Researcher: A tryptophan stands out among the many glycines and alanines at this site on an ester cyclase from Chloroflexota. Our starting point is an 87-residue minibinder.

Target sequence, possibly a single domain: MSNNQNTATGRRFFEEMLGKANWGLANDILAPDIIMHHPSSPQPVVGAGNVVGFLGAFRGGFPDMNMKVEFTFGEGEMVAVRWLMSGTHTAALFGIPPSGKAVNVAGISLLRFSDGKVVEDWVSEDSLGLMQQIGVIPIPG

Starting binder: MSELEKKFISEEELEELMEKYGLSKQERGAILGGYAYILKQIENGVDPEEVKKAIREFLNGVRQAGIIPDLDFLDELERIMLEPFEQ

The predicted pose of the binder on its target:
């Protein structure tokens, strides 16, 4: 599996599967036994179905979500993806009623590949910024 | 169209179930996304035991996210999705 193929798949993960809610692509992108480490979950999200359910539910808080991959780079079986999420908080999110607020949230995901599919995903996102933007956490000062 | 595909809950039946439980449009979008993921596996002839696992994982992921509060709906949907795989 070439780094070019893996970086292309990493881009599709965010821009197409998640960003366009094209969850049928999960069958091509995610290994069945994927492990995702997400800041919104204290325990790893294990299994492709679980990842689809978890991310799909999160996306539901921002039905107009747009995911843009700013850049990627790959080394061996690893791909780093710098992404930018934008959207409007128009549906309930983690029990939080819709705020109507526009959000812009940056993050980095480290994806480990095996046989062209993502087998592990470490997510680092600006969750504090997200919560401040939707009004759950006050902005200091 | 496979026998399993014919017995699996249709999108129309799923919409009716979601309407019955009063899911918001956004909640329905999340469910329809997972439905598409699972239906693709069935269409591709994925081993039924793997599809059953994907169904359970999908609904557990929705529960783990904590976004759809109606756990009775999620339990009912899980039962319905798994039913074609039972005998």
């Amino acid at each position: 599996m070439s780094n070019n193929q893996n970086t292309a798949t990493g881009r599709r993960f965010f821009e197409e599967m998640l960003g366009k809610a094209n969850w049928g692509l999960a069958n091509d992108i995610l290994a069945p036994d994927i492990i995702m480490h997400h800041p919104s979950s204290p325990q790893p999200v294990v299994g492709a179905g679980n990842v689809v359910g978890f991310l799909g539910a999160f996306r539901g808080g921002f039905p107009d979500m747009n995911m843009k991959v700013e850049f990627t780079f790959g080394e061996g079986e690893m791909v780093a993806v710098r992404w930018l999420m934008s959207g409007t908080h128009t549906a309930a999110l983690f029990g939080i009623p819709p705020s109507g607020k526009a959000v812009n949230v940056a993050g980095i995901s480290l994806l480990r590949f095996s046989d062209g599919k993502v087998v592990e995903d470490w997510v680092s996102e600006d969750s504090l910024g997200l919560m401040q933007q939707i009004g759950v956490i006050p902005i200091p000062g | 169209m496979s026998e399993l595909e014919k017995k699996f809950i249709s999108e129309e039946e799923l919409e009716e179930l979601m309407e019955k439980y009063g899911l918001s449009k956004q909640e329905r979008g999340a469910i329809l996304g997972g439905y598409a993921y699972i239906l693709k596996q069935i269409e591709n002839g994925v081993d039924p035991e793997e599809v059953k696992k994907a169904i359970r994982e999908f609904l557990n992921g929705v529960r783990q996210a904590g976004i759809i509060p109606d756990l009775d709906f999620l339990d009912e949907l899980e039962r319905i999705m798994l039913e074609p795989f039972e005998q």

How do they meet?

Modeller: The binder's helices 3 and 4 lie against a mostly helical patch that includes that tryptophan, the target's W23. All structures and outcomes here are model predictions, untested by experiment.

Researcher: The binder's K25, in helix 3, makes no lasting target contact. What would you anticipate from K25Q?

Modeller: A predicted improvement, so it becomes the best design so far. Q25 rests on the target's A91, and the pose shifts, bringing the binder's Q26 against target A57 and F94, with a hydrogen bond to the F94 backbone. A shorter, neutral side chain may settle more easily beside this loop.

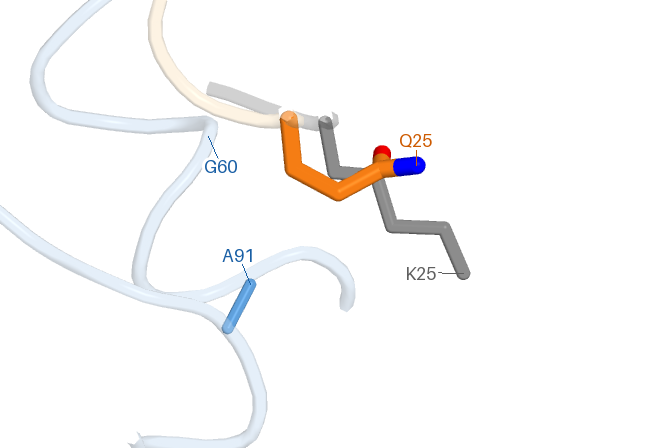
K25Q near target G60 and A91, with the old binder overlaid on the new pose, the old side chain gray, the new orange and target residues blue. Throughout, dashed lines are the polar contacts of just the one model drawn; the discussion ignores those that don't recur across predictions.

Researcher: The next candidate combines Q25I, L32Y and F58T. Q25 meets target A91, L32 grazes target W23, and F58, in helix 4, lies on target G49. Tighter or looser?

Modeller: Much looser, by prediction. T58 still reaches G49, but I25 and Y32 find no stable partner, and the binder's Q26 loses its hydrogen bond as the pose moves. Any of the three could be responsible.

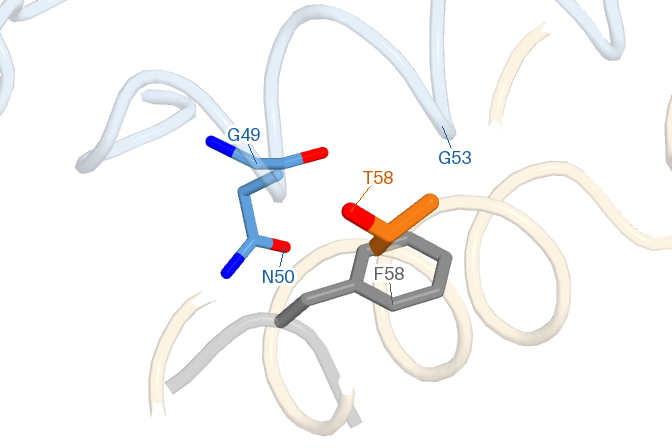
F58T beside target G49, N50 and G53.

Researcher: Briefly, Q25E with Q26V? These glutamines hold the target's A91, A57 and F94.

Modeller: Predicted binding suffers badly. E25 loses its contact, and V26 moves to target G60 and A91 in a shifted pose. Valine's side chain cannot hydrogen-bond to the F94 backbone, which probably contributes.

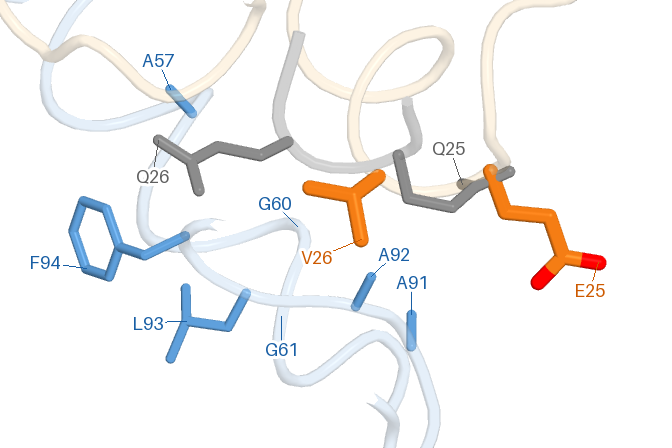
Q25E and Q26V near target A57, G60, A91 and F94.

Researcher: Q41, in helix 3, hydrogen-bonds to target N27. What do you expect of Q41L?

Modeller: A decline in modelled binding. Leucine touches N27 but cannot bond with it, and the pose shifts, costing the binder's Q26 its hydrogen bond too. N27 seems to prefer a polar partner here.

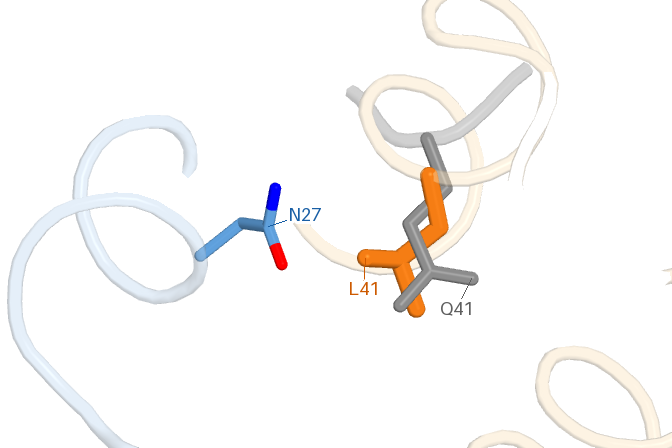
Q41L beside target N27.

Researcher: G29, in helix 3, skims target G56 and A57. Does G29S bind more or less tightly than the best design so far?

Modeller: Far less tightly, the prediction says. S29 only brushes target G60, while the binder's Q25 and Q26 lose hold of target A91 and F94. In this design, the added side chain may unsettle its neighbours.

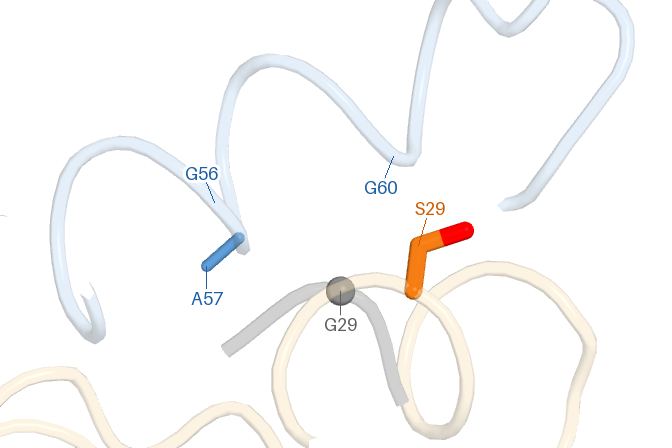
G29S near target G56, A57 and G60.

Researcher: G33, a turn along, lightly touches target W23 and V52. G33I and binding?

Modeller: Severely impaired in the model, with no reliable placement of the binder. A bulky, branched side chain probably cannot fit where the helix passes so close.

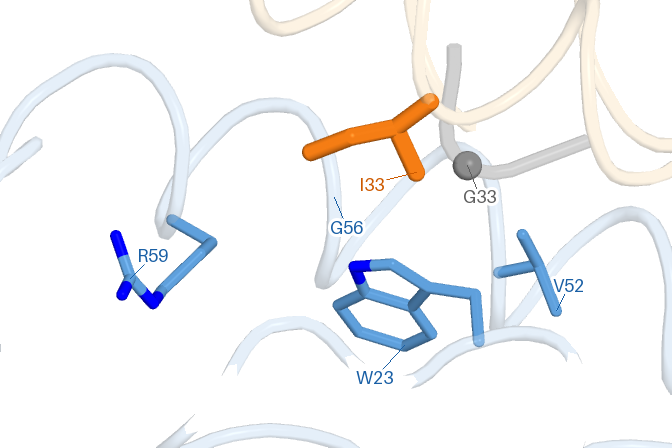
G33I near target W23, V52 and G56.

Researcher: What would you anticipate from G33A with A36E? G33 skims target W23 and V52, and A36 rests on W23.

Modeller: A large predicted improvement, and both substitutions are kept. A33 nestles against W23 and V52, E36 stays on W23, and the binder's Q26 adds a hydrogen bond to the target's A57 backbone. A methyl group plausibly fills a small gap and steadies the helix, though the credit belongs to the pair.

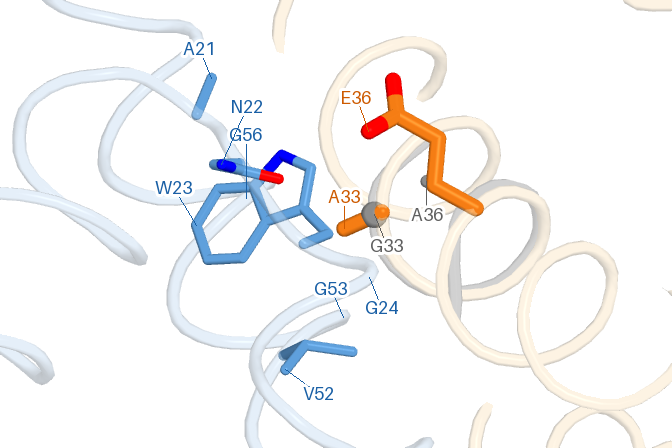
G33A and A36E around target W23, G24 and V52.

Researcher: K40, in helix 3, lies on target G24 and N27, and I67, in a loop, on target A57. Is K40L with I67L tighter or looser?

Modeller: Predicted to be much looser. L67 adds target F94, but L40 loses N27, and the binder's Q26 loses its bond to the A57 backbone. Leucine may be a poor match for polar N27, but the two effects cannot be separated.

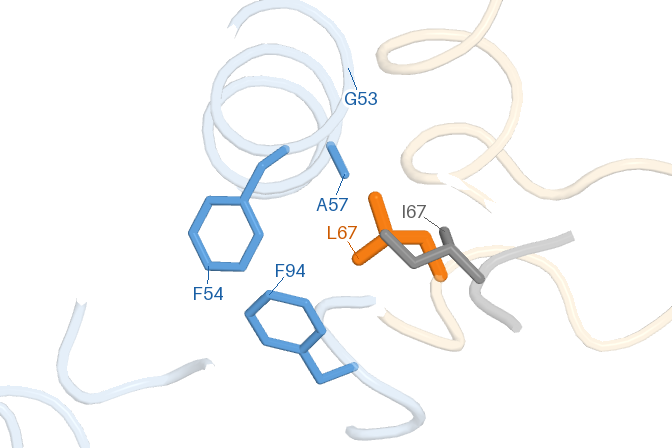
I67L near target F54, A57 and F94.

Researcher: Briefly, Q26F, A30I and Q41E? Q26 bonds to the target's A57 and F94 backbones, A30 in helix 3 covers target G53 and A57, and Q41 bonds to target N27.

Modeller: They sharply impair predicted binding, leaving no trustworthy pose. Phenylalanine cannot make glutamine's hydrogen bonds, one plausible cause among several.

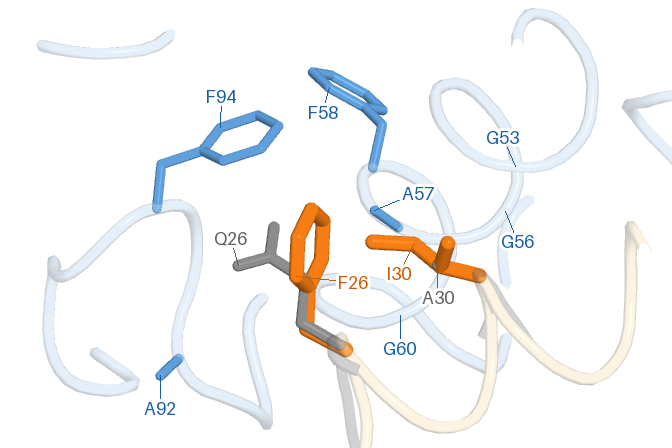
Q26F and A30I, overlaid on the earlier design's pose, near target G53, A57 and F94.

Researcher: What about A30E, L32A and E36Q? A30 sits on target G53 and A57, L32 grazes target W23, and E36 leans on it.

Modeller: Essentially no predicted change, so they are not kept. E30 and A32 retain the old contacts, and Q36 adds a hydrogen bond to the W23 backbone. Preserved packing may matter more here than charge.

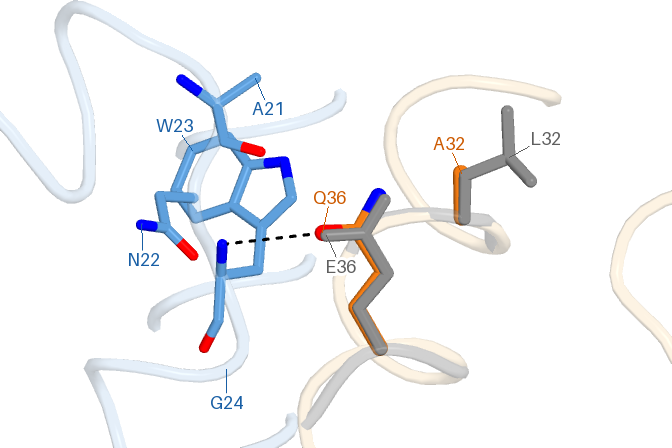
E36Q and L32A near target N22, W23 and G24.

Researcher: G29 still skims target G56 and A57. Is G29S tighter or looser now that the binder carries A33 and E36?

Modeller: Neither; predicted affinity about matches the best design so far, and glycine stays. S29 hydrogen-bonds to the G56 backbone, while the binder's Q25 loses target G60. Serine's effect apparently depends on how the surrounding helix is seated.

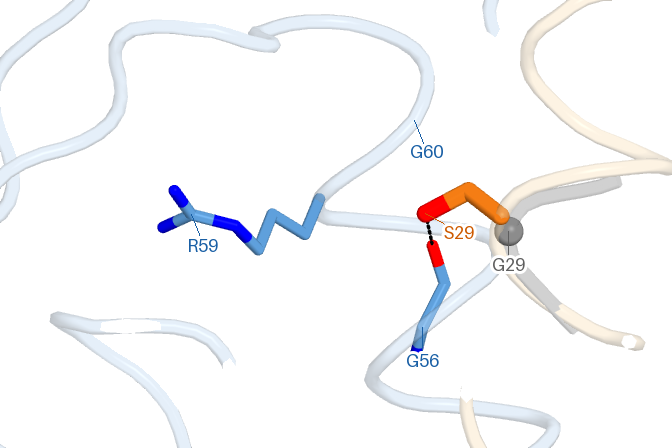
G29S near target G56, R59 and G60.

Researcher: A30 covers target G53 and A57, and A33 meets target W23 and V52. A30M with A33G, and binding?

Modeller: No real predicted effect, and neither is retained. M30 covers the same residues, while G33 makes only glancing contact. A gain might offset a loss, or both might matter little.

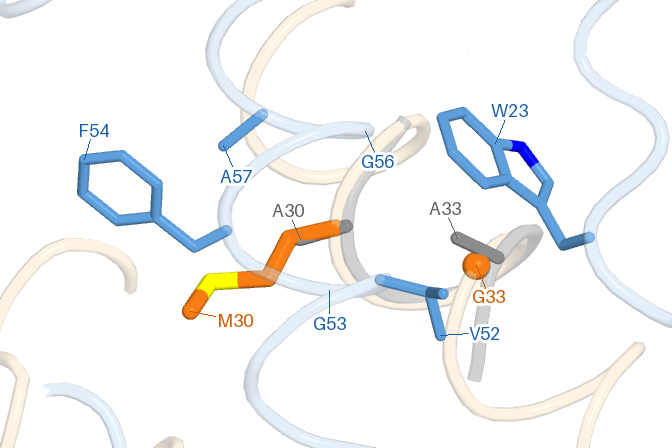
A30M and A33G near target W23, V52, G53 and A57.

Researcher: What would you anticipate from A30M, L59F and A65M? A30 lies on target G53 and A57, while L59 and A65, in helix 4, have no persistent contact.

Modeller: An improvement in the prediction, and all three carry forward. M30 keeps alanine's partners, F59 stays off the target, and M65 reaches target V45, N50 and F54. The binder's I67 also gains target F94. Flexible methionine covering that largely nonpolar patch is a likely reason, though M65 is never tried alone.

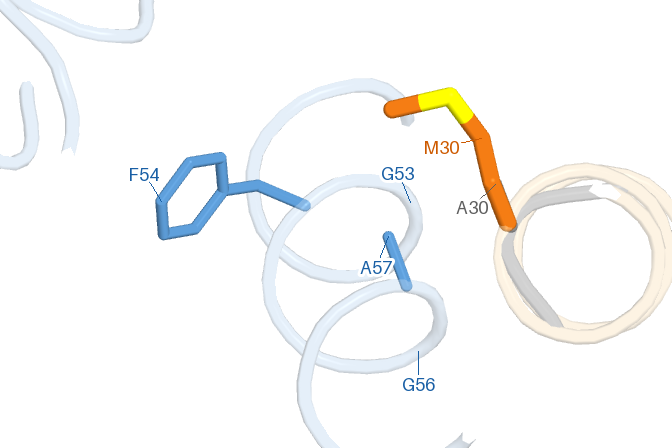
A30M near target G53, F54 and A57.

Researcher: Next come A33M, Y37R and E57D. A33 meets target W23 and V52. Y37, in helix 3, spans target A26, N27, A48 and G49, and E57, in helix 4, has a backbone hydrogen bond with target N50. Tighter or looser?

Modeller: Far looser by prediction, with no dependable pose. Crowding at binder position 33 and loss of the flat ring at 37 are both plausible causes.

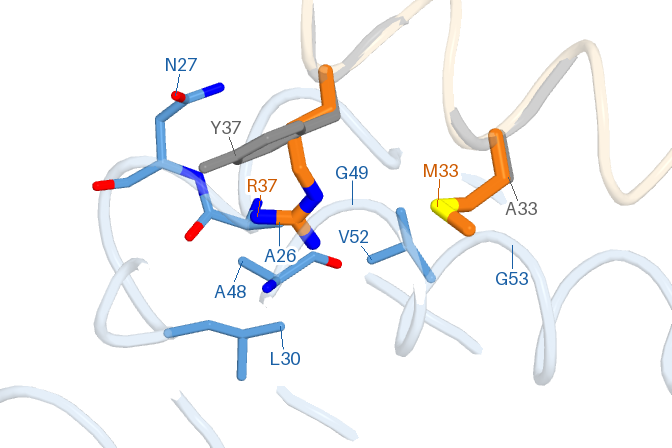
Y37R and A33M, overlaid on the earlier design's pose, near target A26, N27, G49 and V52.

Researcher: In helix 4, F58 covers target G49 and N50, and G61 brushes N50. Briefly, F58N with G61L?

Modeller: Computed binding drops steeply. N58 hydrogen-bonds to N50 and L61 presses against it, but the binder's Q41 and E57 lose their bonds to target N27 and N50. Less nonpolar cover at 58 and more bulk at 61 may unseat the helix.

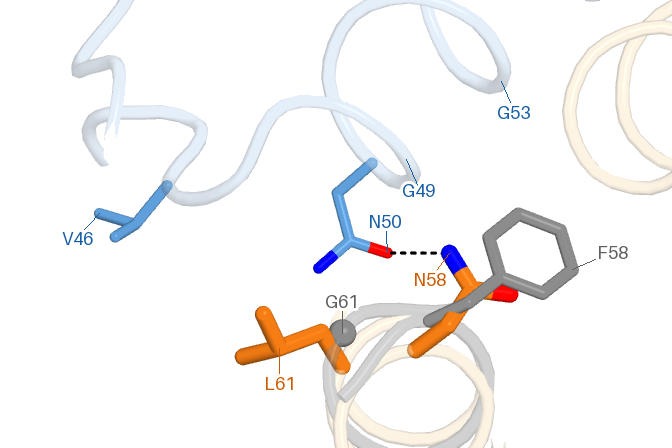
F58N and G61L near target G49, N50 and G53.

Researcher: What do you expect of K40Y, E57Q and F58L? K40 touches target G24 and N27, E57 bonds to target N50, and F58 covers target G49 and N50.

Modeller: Little predicted change, so the best design so far stands. Those contacts all survive, and Y40 adds a hydrogen bond to target D28. The bond at binder position 57 involves backbone, which may explain the tolerance for glutamine.

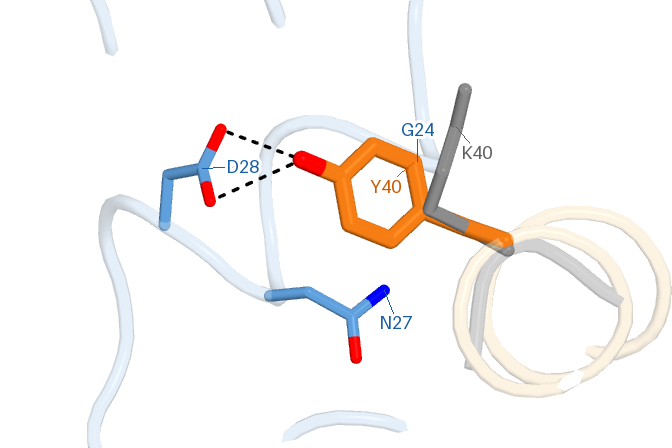
K40Y beside target G24, N27 and D28.

Researcher: Y37 spans target A26, N27, A48 and G49, and F58 covers target G49 and N50. Is Y37F with F58Y tighter or looser?

Modeller: Neither, as modelled, and they are not adopted. F37 keeps tyrosine's contacts and adds target V52, while Y58 keeps only G49. The ring at 37 seems to matter more than its hydroxyl.

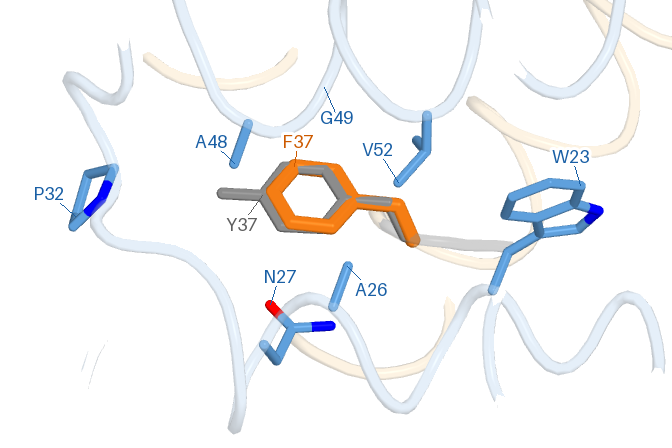
Y37F near target A26, N27, A48, G49 and V52.

Researcher: A33 rests on target W23 and V52, and K40 on target G24 and N27. A33R with K40I, and binding?

Modeller: Greatly impaired, the model predicts. R33 still touches both partners, but I40 loses G24, the binder's E36 leaves W23, and its Y37 loses target A26. Arginine may wedge the helix away, though I40 could share the blame.

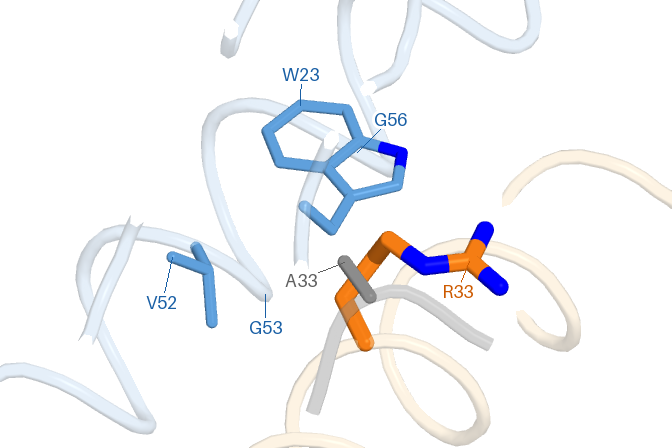
A33R near target W23, V52 and G53.

Researcher: Q26 bonds to the target's A57 and F94 backbones, and I67 touches target F54, A57 and F94. What would you anticipate from Q26D with I67A?

Modeller: A predicted decline. D26 keeps the F94 bond but loses the one to A57, A67 makes no lasting contact, and the binder's M65 leaves F54. Both replacements are shorter and probably lack the reach.

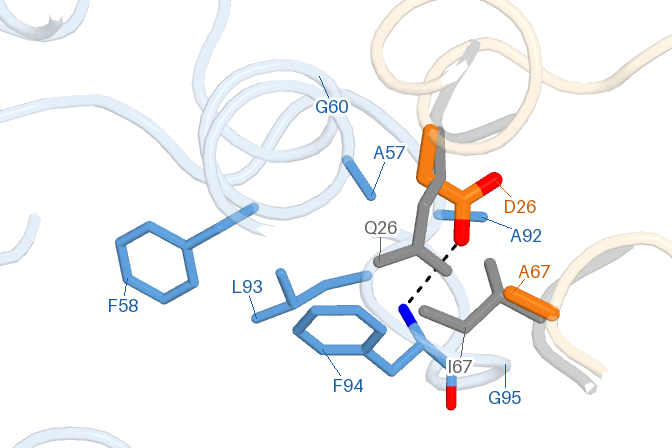
Q26D and I67A near target A57, A92, L93 and F94.

Researcher: Which design is best overall?

Modeller: The one carrying K25Q, A30M, G33A, A36E, L59F and A65M. It is predicted to bind far better than the start, with a confidently modelled interface.

Final binder: MSELEKKFISEEELEELMEKYGLSQQERGMILAGYEYILKQIENGVDPEEVKKAIREFFNGVRQMGIIPDLDFLDELERIMLEPFEQ

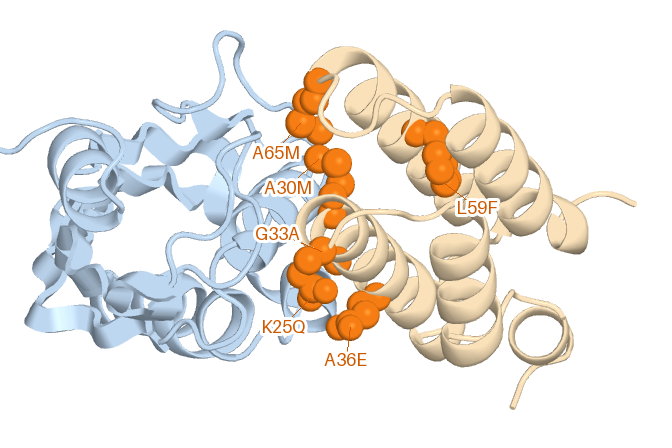
The whole final complex, with the target pale blue, the binder pale orange and side chains that differ from the start as orange spheres.

Researcher: So what does this target want from a binder?

Modeller: The predictions favor a closely seated helix with polar contacts at both ends: binder Q25 and Q26 at the target's A91, A57 and F94, and binder Q41 at target N27. Between them, they favor a small residue at binder position 33 against target W23 and V52, and an aromatic ring at 37 over target A26, A48 and G49. Nonpolar side chains suit binder position 58, over target G49, and positions 65 and 67, around target F54. Binder positions 30 and 36 appear more permissive.

They disfavor bulk at binder position 33 and leucine at 41. On evidence from combined substitutions only, they also disfavor replacing Q26, small polar residues at 58, leucine or isoleucine at 40, and bulk at 61.